The surface we are looking at belongs to Campylobacter phosphoribosylglycinamide formyltransferase 2: a strand near the start of the chain shown, and a largely hydrophobic helical stretch near its end. Our nanobody lays its CDR3 loop along the strand, backbone to backbone, while framework aromatics rest on the helix.

Here is the target: MSQKVALVIGASSESVFAINEAKKAGLKVVAFDGDKDATGLKLADVSYVVDIKDPKNIIEKLMGGGTSL

And here is the starting nanobody: QWQLVESGGGLVQAGGSLRLSCTASGFTLSTFIVGWYRQTAGNEREWVALITPGGTTRYADSVKGRFTISRDNAKNTVYLQMNSLKPEDTAVYYCTALEPIEPALYIHYWGQGTPVTVSS

The predicted pose of the binder on its target:
């Protein structure tokens, strides 16, 4: 069964509109930011606090299935 | 309605080859980053390979030199050619795609998986 989710890489206040639009479209939102207090992390369905300047940290979560479902 | 469908899995002897296909319908893969992951029973998914729209490819160390990822935009399909297969390659293989929407926003698509069994 094919699945899709919205990934937000950089979940500061600038991403709030994109997160809300994805949620209105019925998508699960998974967000990444290095700042635990980033506004978008609170709005996402699943959030990860990681250093997003190193793509390895994002790949690591994707490889673990953190965006599946 | 969209789908991302893997095919080409099956049973093969060690040393053999298989080619997996990942075909999209309802959307076009040509601008997406496409990759393959695999999962053995009881383990987390392991990244295998990816290909960018520009044609850059990357591979996990465990498969370098044996696996090749390629793209056929006319067929809206990405392939994983698997050569010199080992029993350790036995897994369910999943196609994934990342659609860039905005600089911070991607849509991550997953297929249903195609099982590969490599017998000794």

Both chains are numbered sequentially, without an antibody scheme. Each round mutates the best nanobody so far, which we call the template. Every structure and outcome here comes from computation, with nothing measured in an assay.

## Round 1: positions 104 and 107

We begin with arginine in place of both Ala104 and Ile107, and predicted affinity falls. Ala104 had a backbone hydrogen bond to target Ile9, and Ile107 lay against target Lys4 and Ala6. The variant cannot be placed reliably; positive charge beside that lysine may contribute.

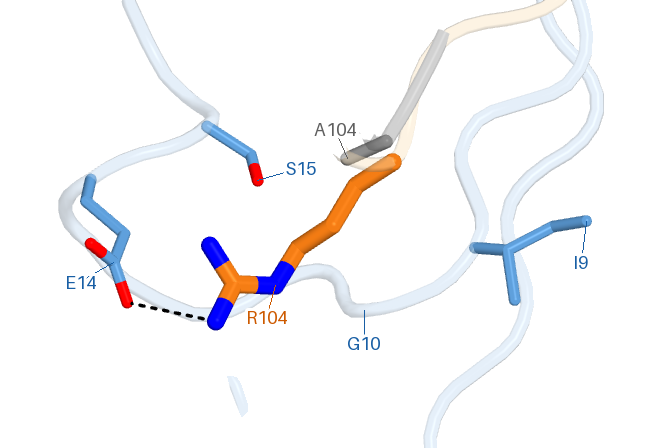
Arginine (orange) in place of Ala104 (gray), with target Ile9, Gly10, Glu14 and Ser15 in blue. These views use one predicted model apiece and draw its polar contacts as dashes; the discussion ignores those that don't recur across predictions.

## Round 2: positions 106 and 107

With serine in place of Tyr106 and tyrosine in place of Ile107, predicted affinity rises. Ser106 keeps the backbone bond to target Leu7 and packs there instead of on Ile9, while Tyr107 still covers target Lys4 and Ala6. Binder Ile33, Leu98 and Ile101 gain hydrophobic contacts, suggesting a closer overall fit. Both mutations enter the template.

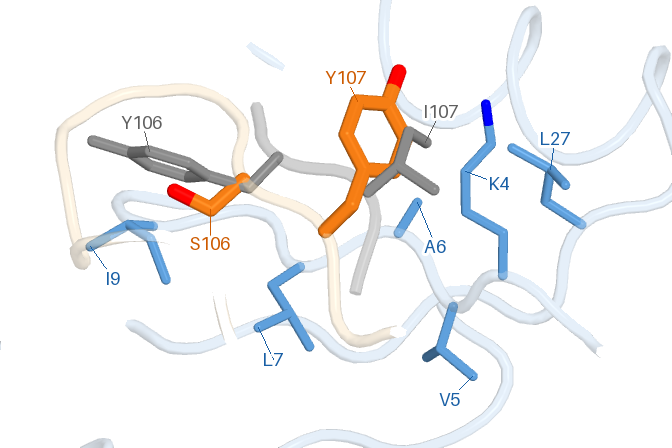
Serine and tyrosine in place of Tyr106 and Ile107, beside target Lys4, Ala6, Leu7 and Ile9.

## Round 3: positions 102 and 107

Next come arginine in place of Glu102 and isoleucine in place of Tyr107. Predicted affinity falls sharply, and no dependable complex emerges. Glu102 only grazed target Ile9, whereas Tyr107 covered target Lys4 and Ala6, but this pair alone cannot assign blame.

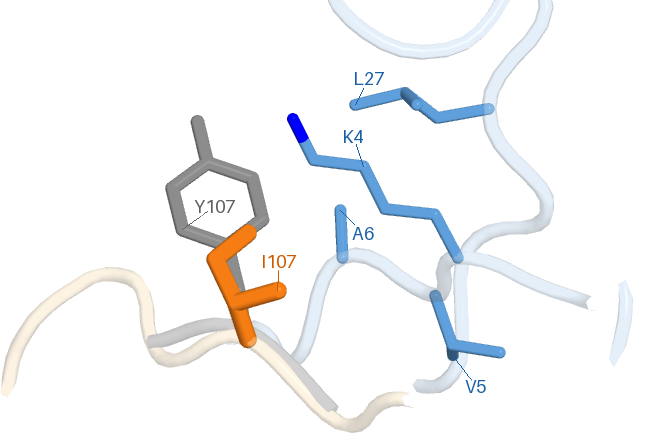
Isoleucine in place of Tyr107, near target Lys4 and Ala6.

## Round 4: positions 50 and 98

Put glutamate in place of Leu50 and tryptophan in place of Leu98, and predicted affinity falls steeply. Both leucines touched target Met63. Charge or bulk on that greasy patch could explain why the binding mode becomes uncertain.

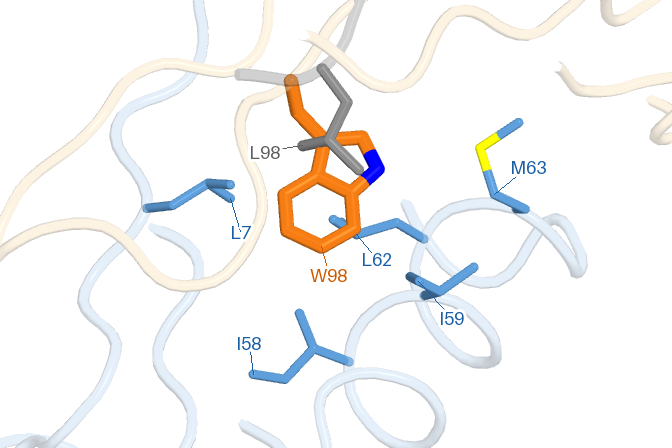
Tryptophan in place of Leu98, facing target Leu62 and Met63.

## Round 5: position 102

Now take arginine in place of Glu102 alone: predicted affinity rises, and we carry it forward. Either side chain merely brushes target Ile9, so direct contact does not explain the gain. Elsewhere, binder Tyr37 and Arg58 gain hydrogen bonds to the target backbone at Gly64 and Ser68, and binder Thr96 meets target Met63. This points to Ile107 as the liability in round 3.

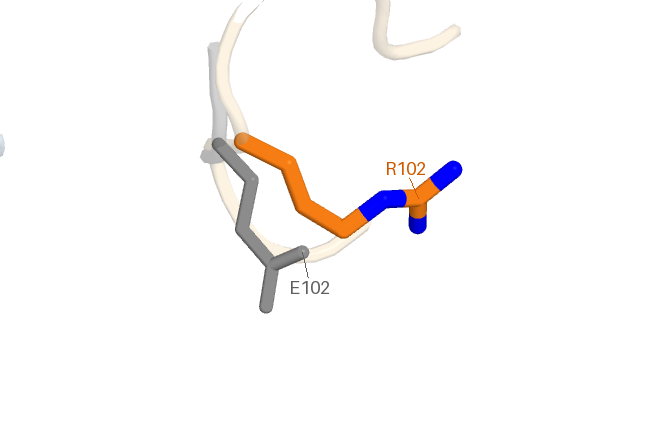
Arginine in place of Glu102, with no target residue near enough to draw.

## Round 6: position 106

Tyrosine in place of Ser106 brings a large fall in predicted affinity. The serine both bonded to and packed against target Leu7; with the ring, no clear arrangement is found. In this template, a small residue seems to fit better.

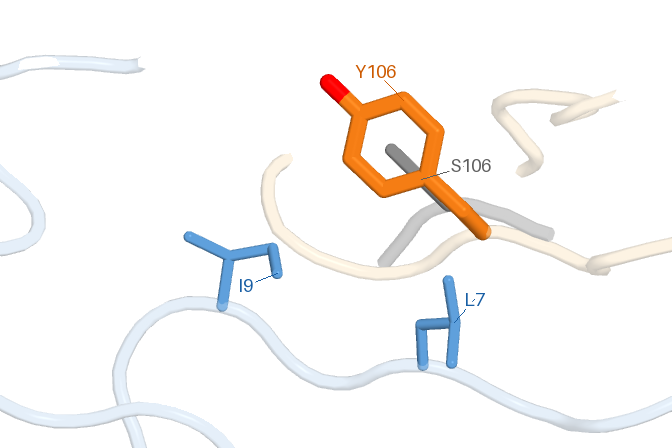
Tyrosine in place of Ser106, beside target Leu7 and Ile9.

## Round 7: positions 106 and 109

With isoleucine in place of Ser106 and tryptophan in place of Tyr109, predicted affinity falls heavily. The original residues sat against target Leu7 and Lys4, respectively. Both replacements are larger and might crowd the strand, though we have no trustworthy structure to check.

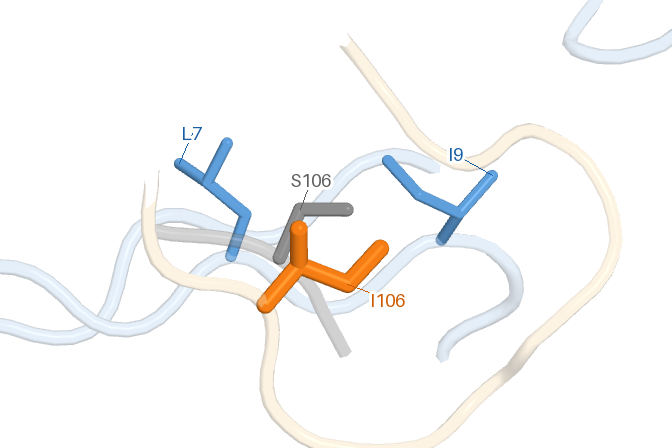
Isoleucine in place of Ser106, near target Leu7 and Ile9.

## Round 8: position 56

What about isoleucine in place of Thr56, in CDR2? Predicted affinity falls sharply, and the nanobody's placement becomes doubtful. Thr56 hardly reached target Leu69, so the contacts leave this unexplained.

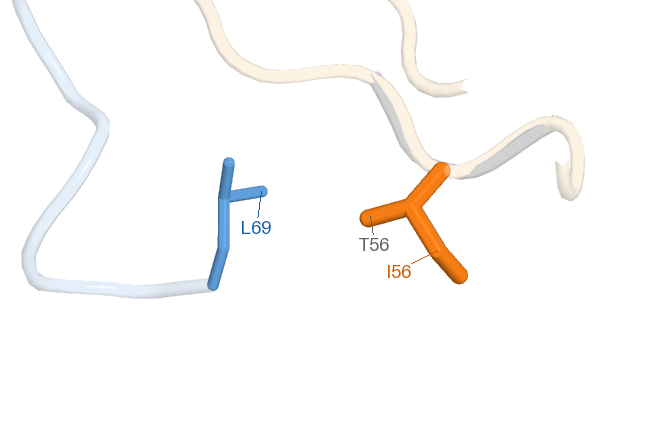
Isoleucine in place of Thr56, overlaid on the template's pose near target Leu69.

## Round 9: positions 98 and 105

Here we have glutamate in place of Leu98 and valine in place of Leu105. Predicted affinity falls far, with no convincing complex. Leu98 nestled among target Ile59, Leu62 and Met63, while Leu105 only skimmed the strand. Burying a charge is the likelier cause, though neither mutation is isolated.

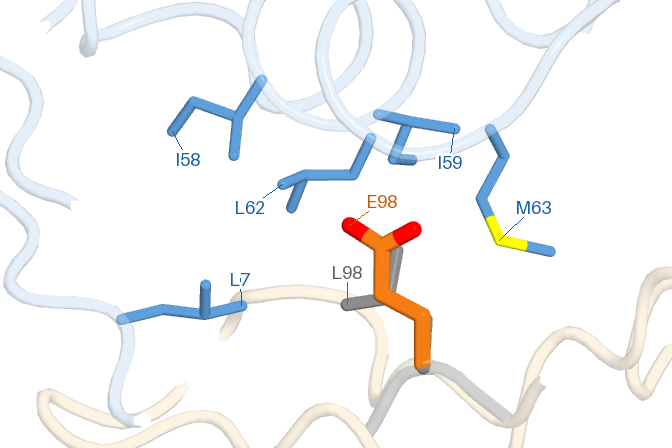
Glutamate in place of Leu98, overlaid on the template's pose by target Ile59, Leu62 and Met63.

## Round 10: positions 58 and 106

Serine in place of Arg58, together with phenylalanine in place of Ser106, makes predicted affinity fall steeply. Arg58 had hydrogen-bonded to target Ser68, and Ser106 to target Leu7. The new geometry is unresolved; lost reach at 58 and added bulk at 106 are both plausible costs.

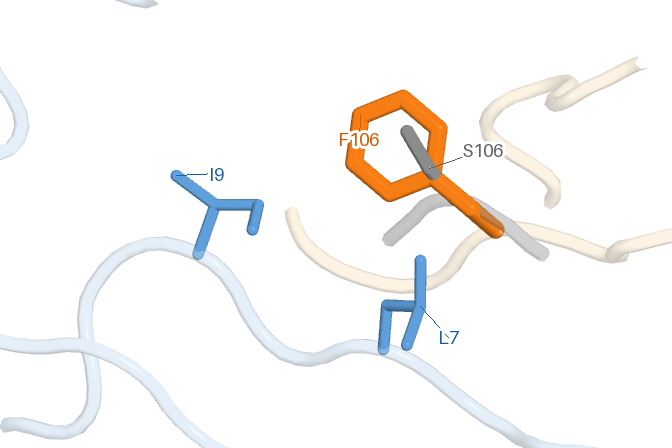
Phenylalanine in place of Ser106, next to target Leu7 and Ile9.

## Round 11: position 105

With proline in place of Leu105, predicted affinity falls. Neither residue makes much contact, but binder Ala104 loses its backbone bond to target Ile9, and Ser106 its packing on target Leu7. Proline's constrained backbone probably disturbs its neighbours' strand pairing.

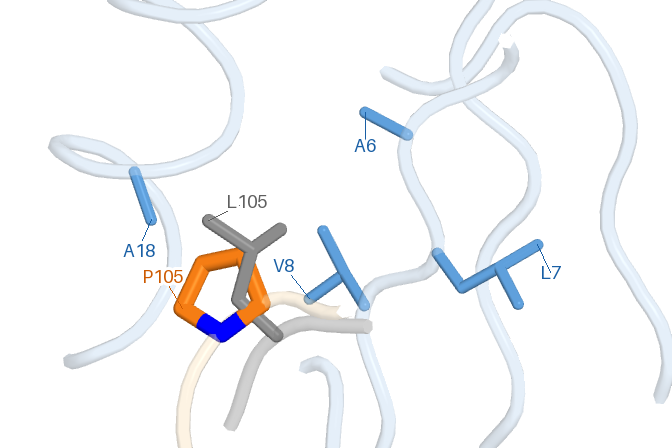
Proline in place of Leu105, alongside target Ala6, Leu7 and Val8.

## Round 12: positions 58 and 102

Consider lysine in place of Arg58 and glycine in place of Arg102: predicted affinity falls a long way. Lysine keeps the bond to target Ser68's backbone but loses the one to its side chain. Gly102 has no stable contact, and binder Ala104 loses its bond to target Ile9, perhaps because the loop loosens.

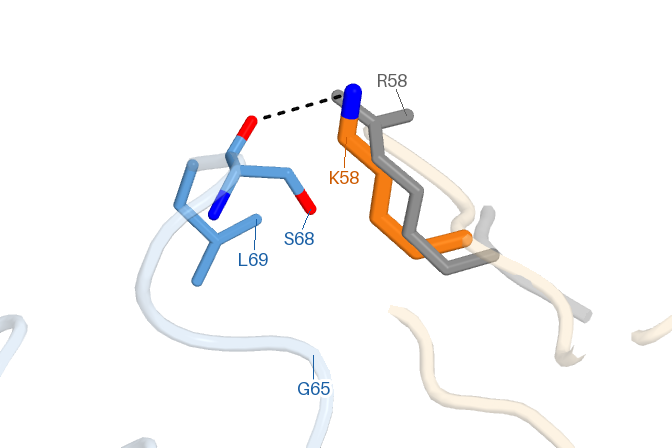
Lysine in place of Arg58, near target Gly65, Ser68 and Leu69.

## Round 13: positions 104 and 106

Given glycine in place of Ala104 and phenylalanine in place of Ser106, predicted affinity falls. Both backbone bonds survive, and the ring reaches target Leu7 and Ile9. However, binder Ile33, Tyr37 and Leu50 lose contacts with target Ile59, Gly64 and Gly65. Extra packing on the strand may come at the helical region's expense.

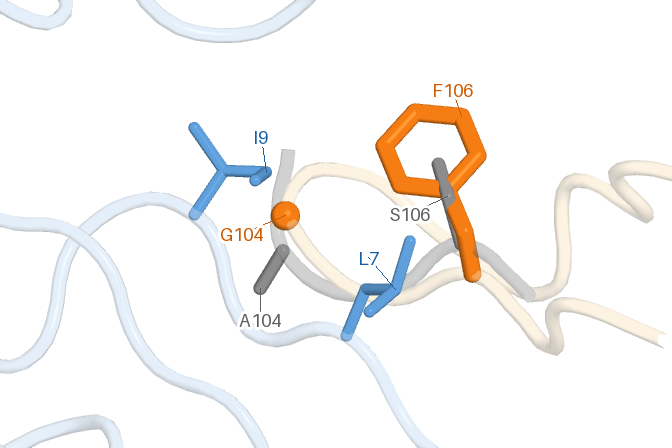
Glycine and phenylalanine in place of Ala104 and Ser106, beside target Leu7 and Ile9.

## Round 14: positions 35 and 101

We move to isoleucine in place of Gly35 and leucine in place of Ile101. Predicted affinity falls sharply, leaving no credible pose. Gly35 lay just within reach of target Met63, and Ile101 bridged target Ile9 and Ile58. Either crowding or altered branching could spoil the fit.

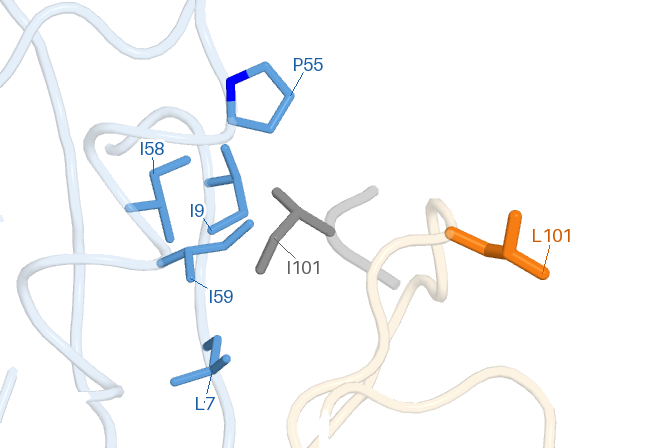
Leucine in place of Ile101, overlaid on the template's pose near target Ile9 and Ile58.

## Round 15: position 109

Phenylalanine in place of Tyr109 produces a large fall in predicted affinity. The ring still lies on target Lys4, yet binder Tyr37, Trp47 and Leu50 lose contacts with target Leu62, Gly64 and Gly65. How removing a hydroxyl does this is unclear.

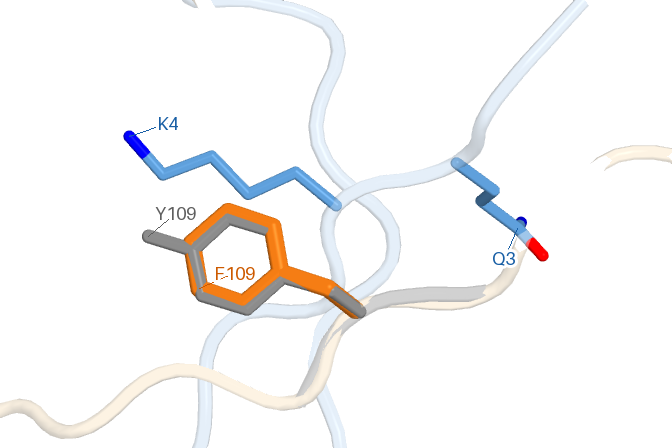
Phenylalanine in place of Tyr109, by target Gln3 and Lys4.

## Round 16: position 107

With tryptophan in place of Tyr107, predicted affinity falls steeply. Tyrosine rested on target Lys4 and Ala6, whereas this variant finds no reliable seat. The double ring may be too large.

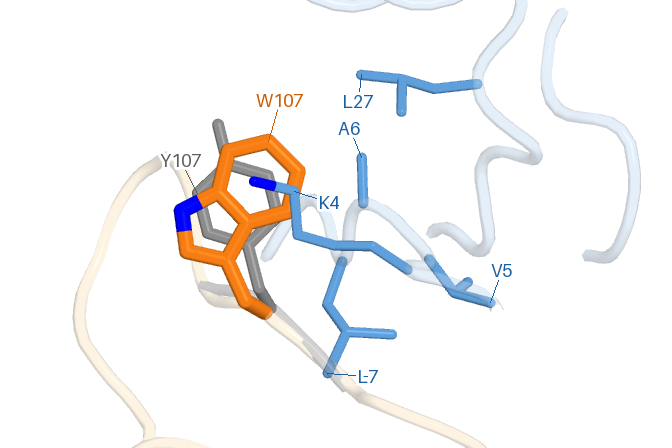
Tryptophan in place of Tyr107, near target Lys4, Ala6 and Leu27.

## Round 17: positions 107 and 108

Combine isoleucine in place of Tyr107 with phenylalanine in place of His108, and predicted affinity rises. Ile107 keeps target Lys4 but gives up Ala6. Phe108 retains the backbone bond to target Val5 and packing on Leu7 and Leu62, trading Met63 for the Val5 and Leu69 side chains. Binder Arg58 also gains a salt bridge to target Glu60.

Only Phe108 separates this design from the round 3 variant, so it earns the credit, probably because a nonpolar ring suits these hydrophobic neighbours. Both mutations join the template.

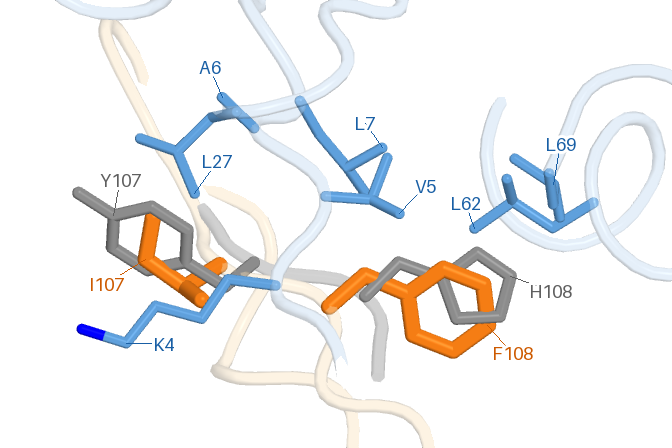
Isoleucine and phenylalanine in place of Tyr107 and His108, among target Lys4, Val5, Leu7, Leu62 and Leu69.

## Round 18: positions 101 and 108

With valine in place of Ile101 and leucine in place of Phe108, predicted affinity falls heavily. Ile101 touched target Ile9, Pro55 and Ile58, so like Phe108 it spanned strand and helix. The complex is now ill-defined, possibly because smaller side chains leave gaps.

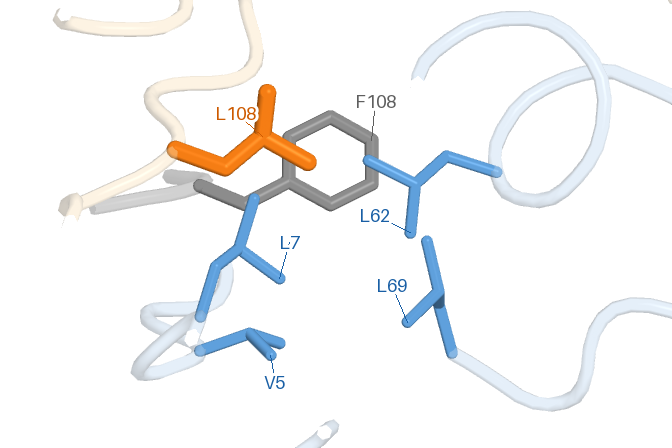
Leucine in place of Phe108, facing target Val5, Leu7, Leu62 and Leu69.

## Round 19: positions 58 and 108

Histidine in place of both Arg58 and Phe108 makes predicted affinity fall sharply, with no settled pose. Mostly uncharged, histidine would poorly replace the salt bridge to target Glu60. It also restores the Ile107 and His108 pairing that fared badly in round 3.

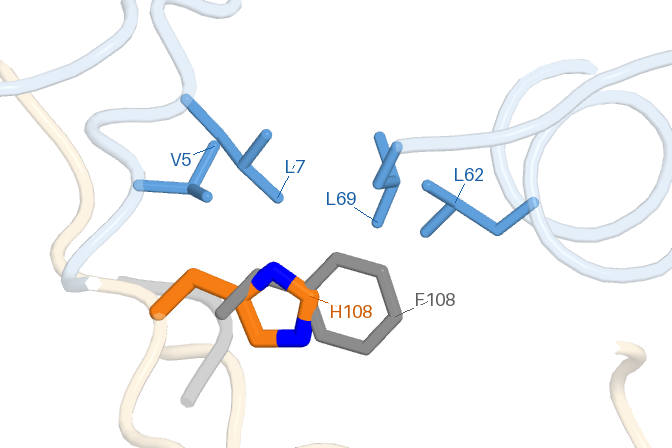
Histidine in place of Phe108, near target Val5, Leu7, Leu62 and Leu69.

## What the predictions favor

The best design is that of round 17, carrying Arg102, Ser106 and Phe108. Its predicted affinity is far above the starting nanobody's, and its interface is modelled with moderate confidence.

Its sequence is: QWQLVESGGGLVQAGGSLRLSCTASGFTLSTFIVGWYRQTAGNEREWVALITPGGTTRYADSVKGRFTISRDNAKNTVYLQMNSLKPEDTAVYYCTALEPIRPALSIFYWGQGTPVTVSS

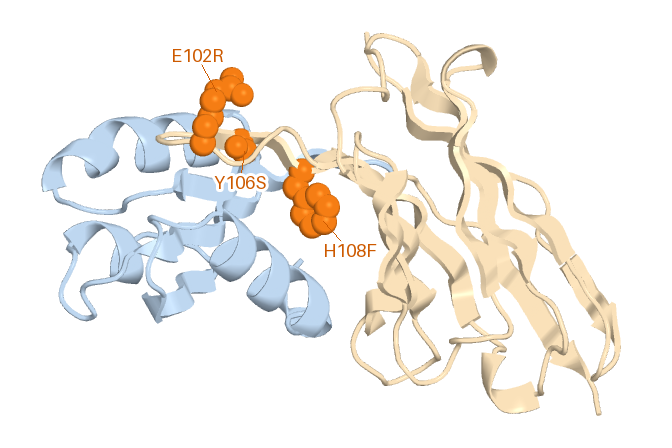
The whole complex, with the target pale blue, the binder pale orange and side chains that differ from the start as orange spheres.

So what does this target want? The predictions favor a paired strand, with binder positions 104, 106, 108 and 110 bonding to the backbone of target Ile9, Leu7, Val5 and Gln3. Along it they prefer a small serine at 106, phenylalanine at 108 and tyrosine at 109. Position 107 depends on context: tyrosine does better beside His108, while isoleucine is accepted beside Phe108.

Against the helix, they favor hydrophobic residues at binder positions 50, 98 and 101, with arginine at 58 reaching polar partners. Arginine at 102 and threonine at 56 are preferred for reasons the contacts do not reveal. They argue against proline at 105, bulk at 106 and tryptophan at 107 and, from paired mutations only, against charge on the hydrophobic patch around target Leu62 and Met63.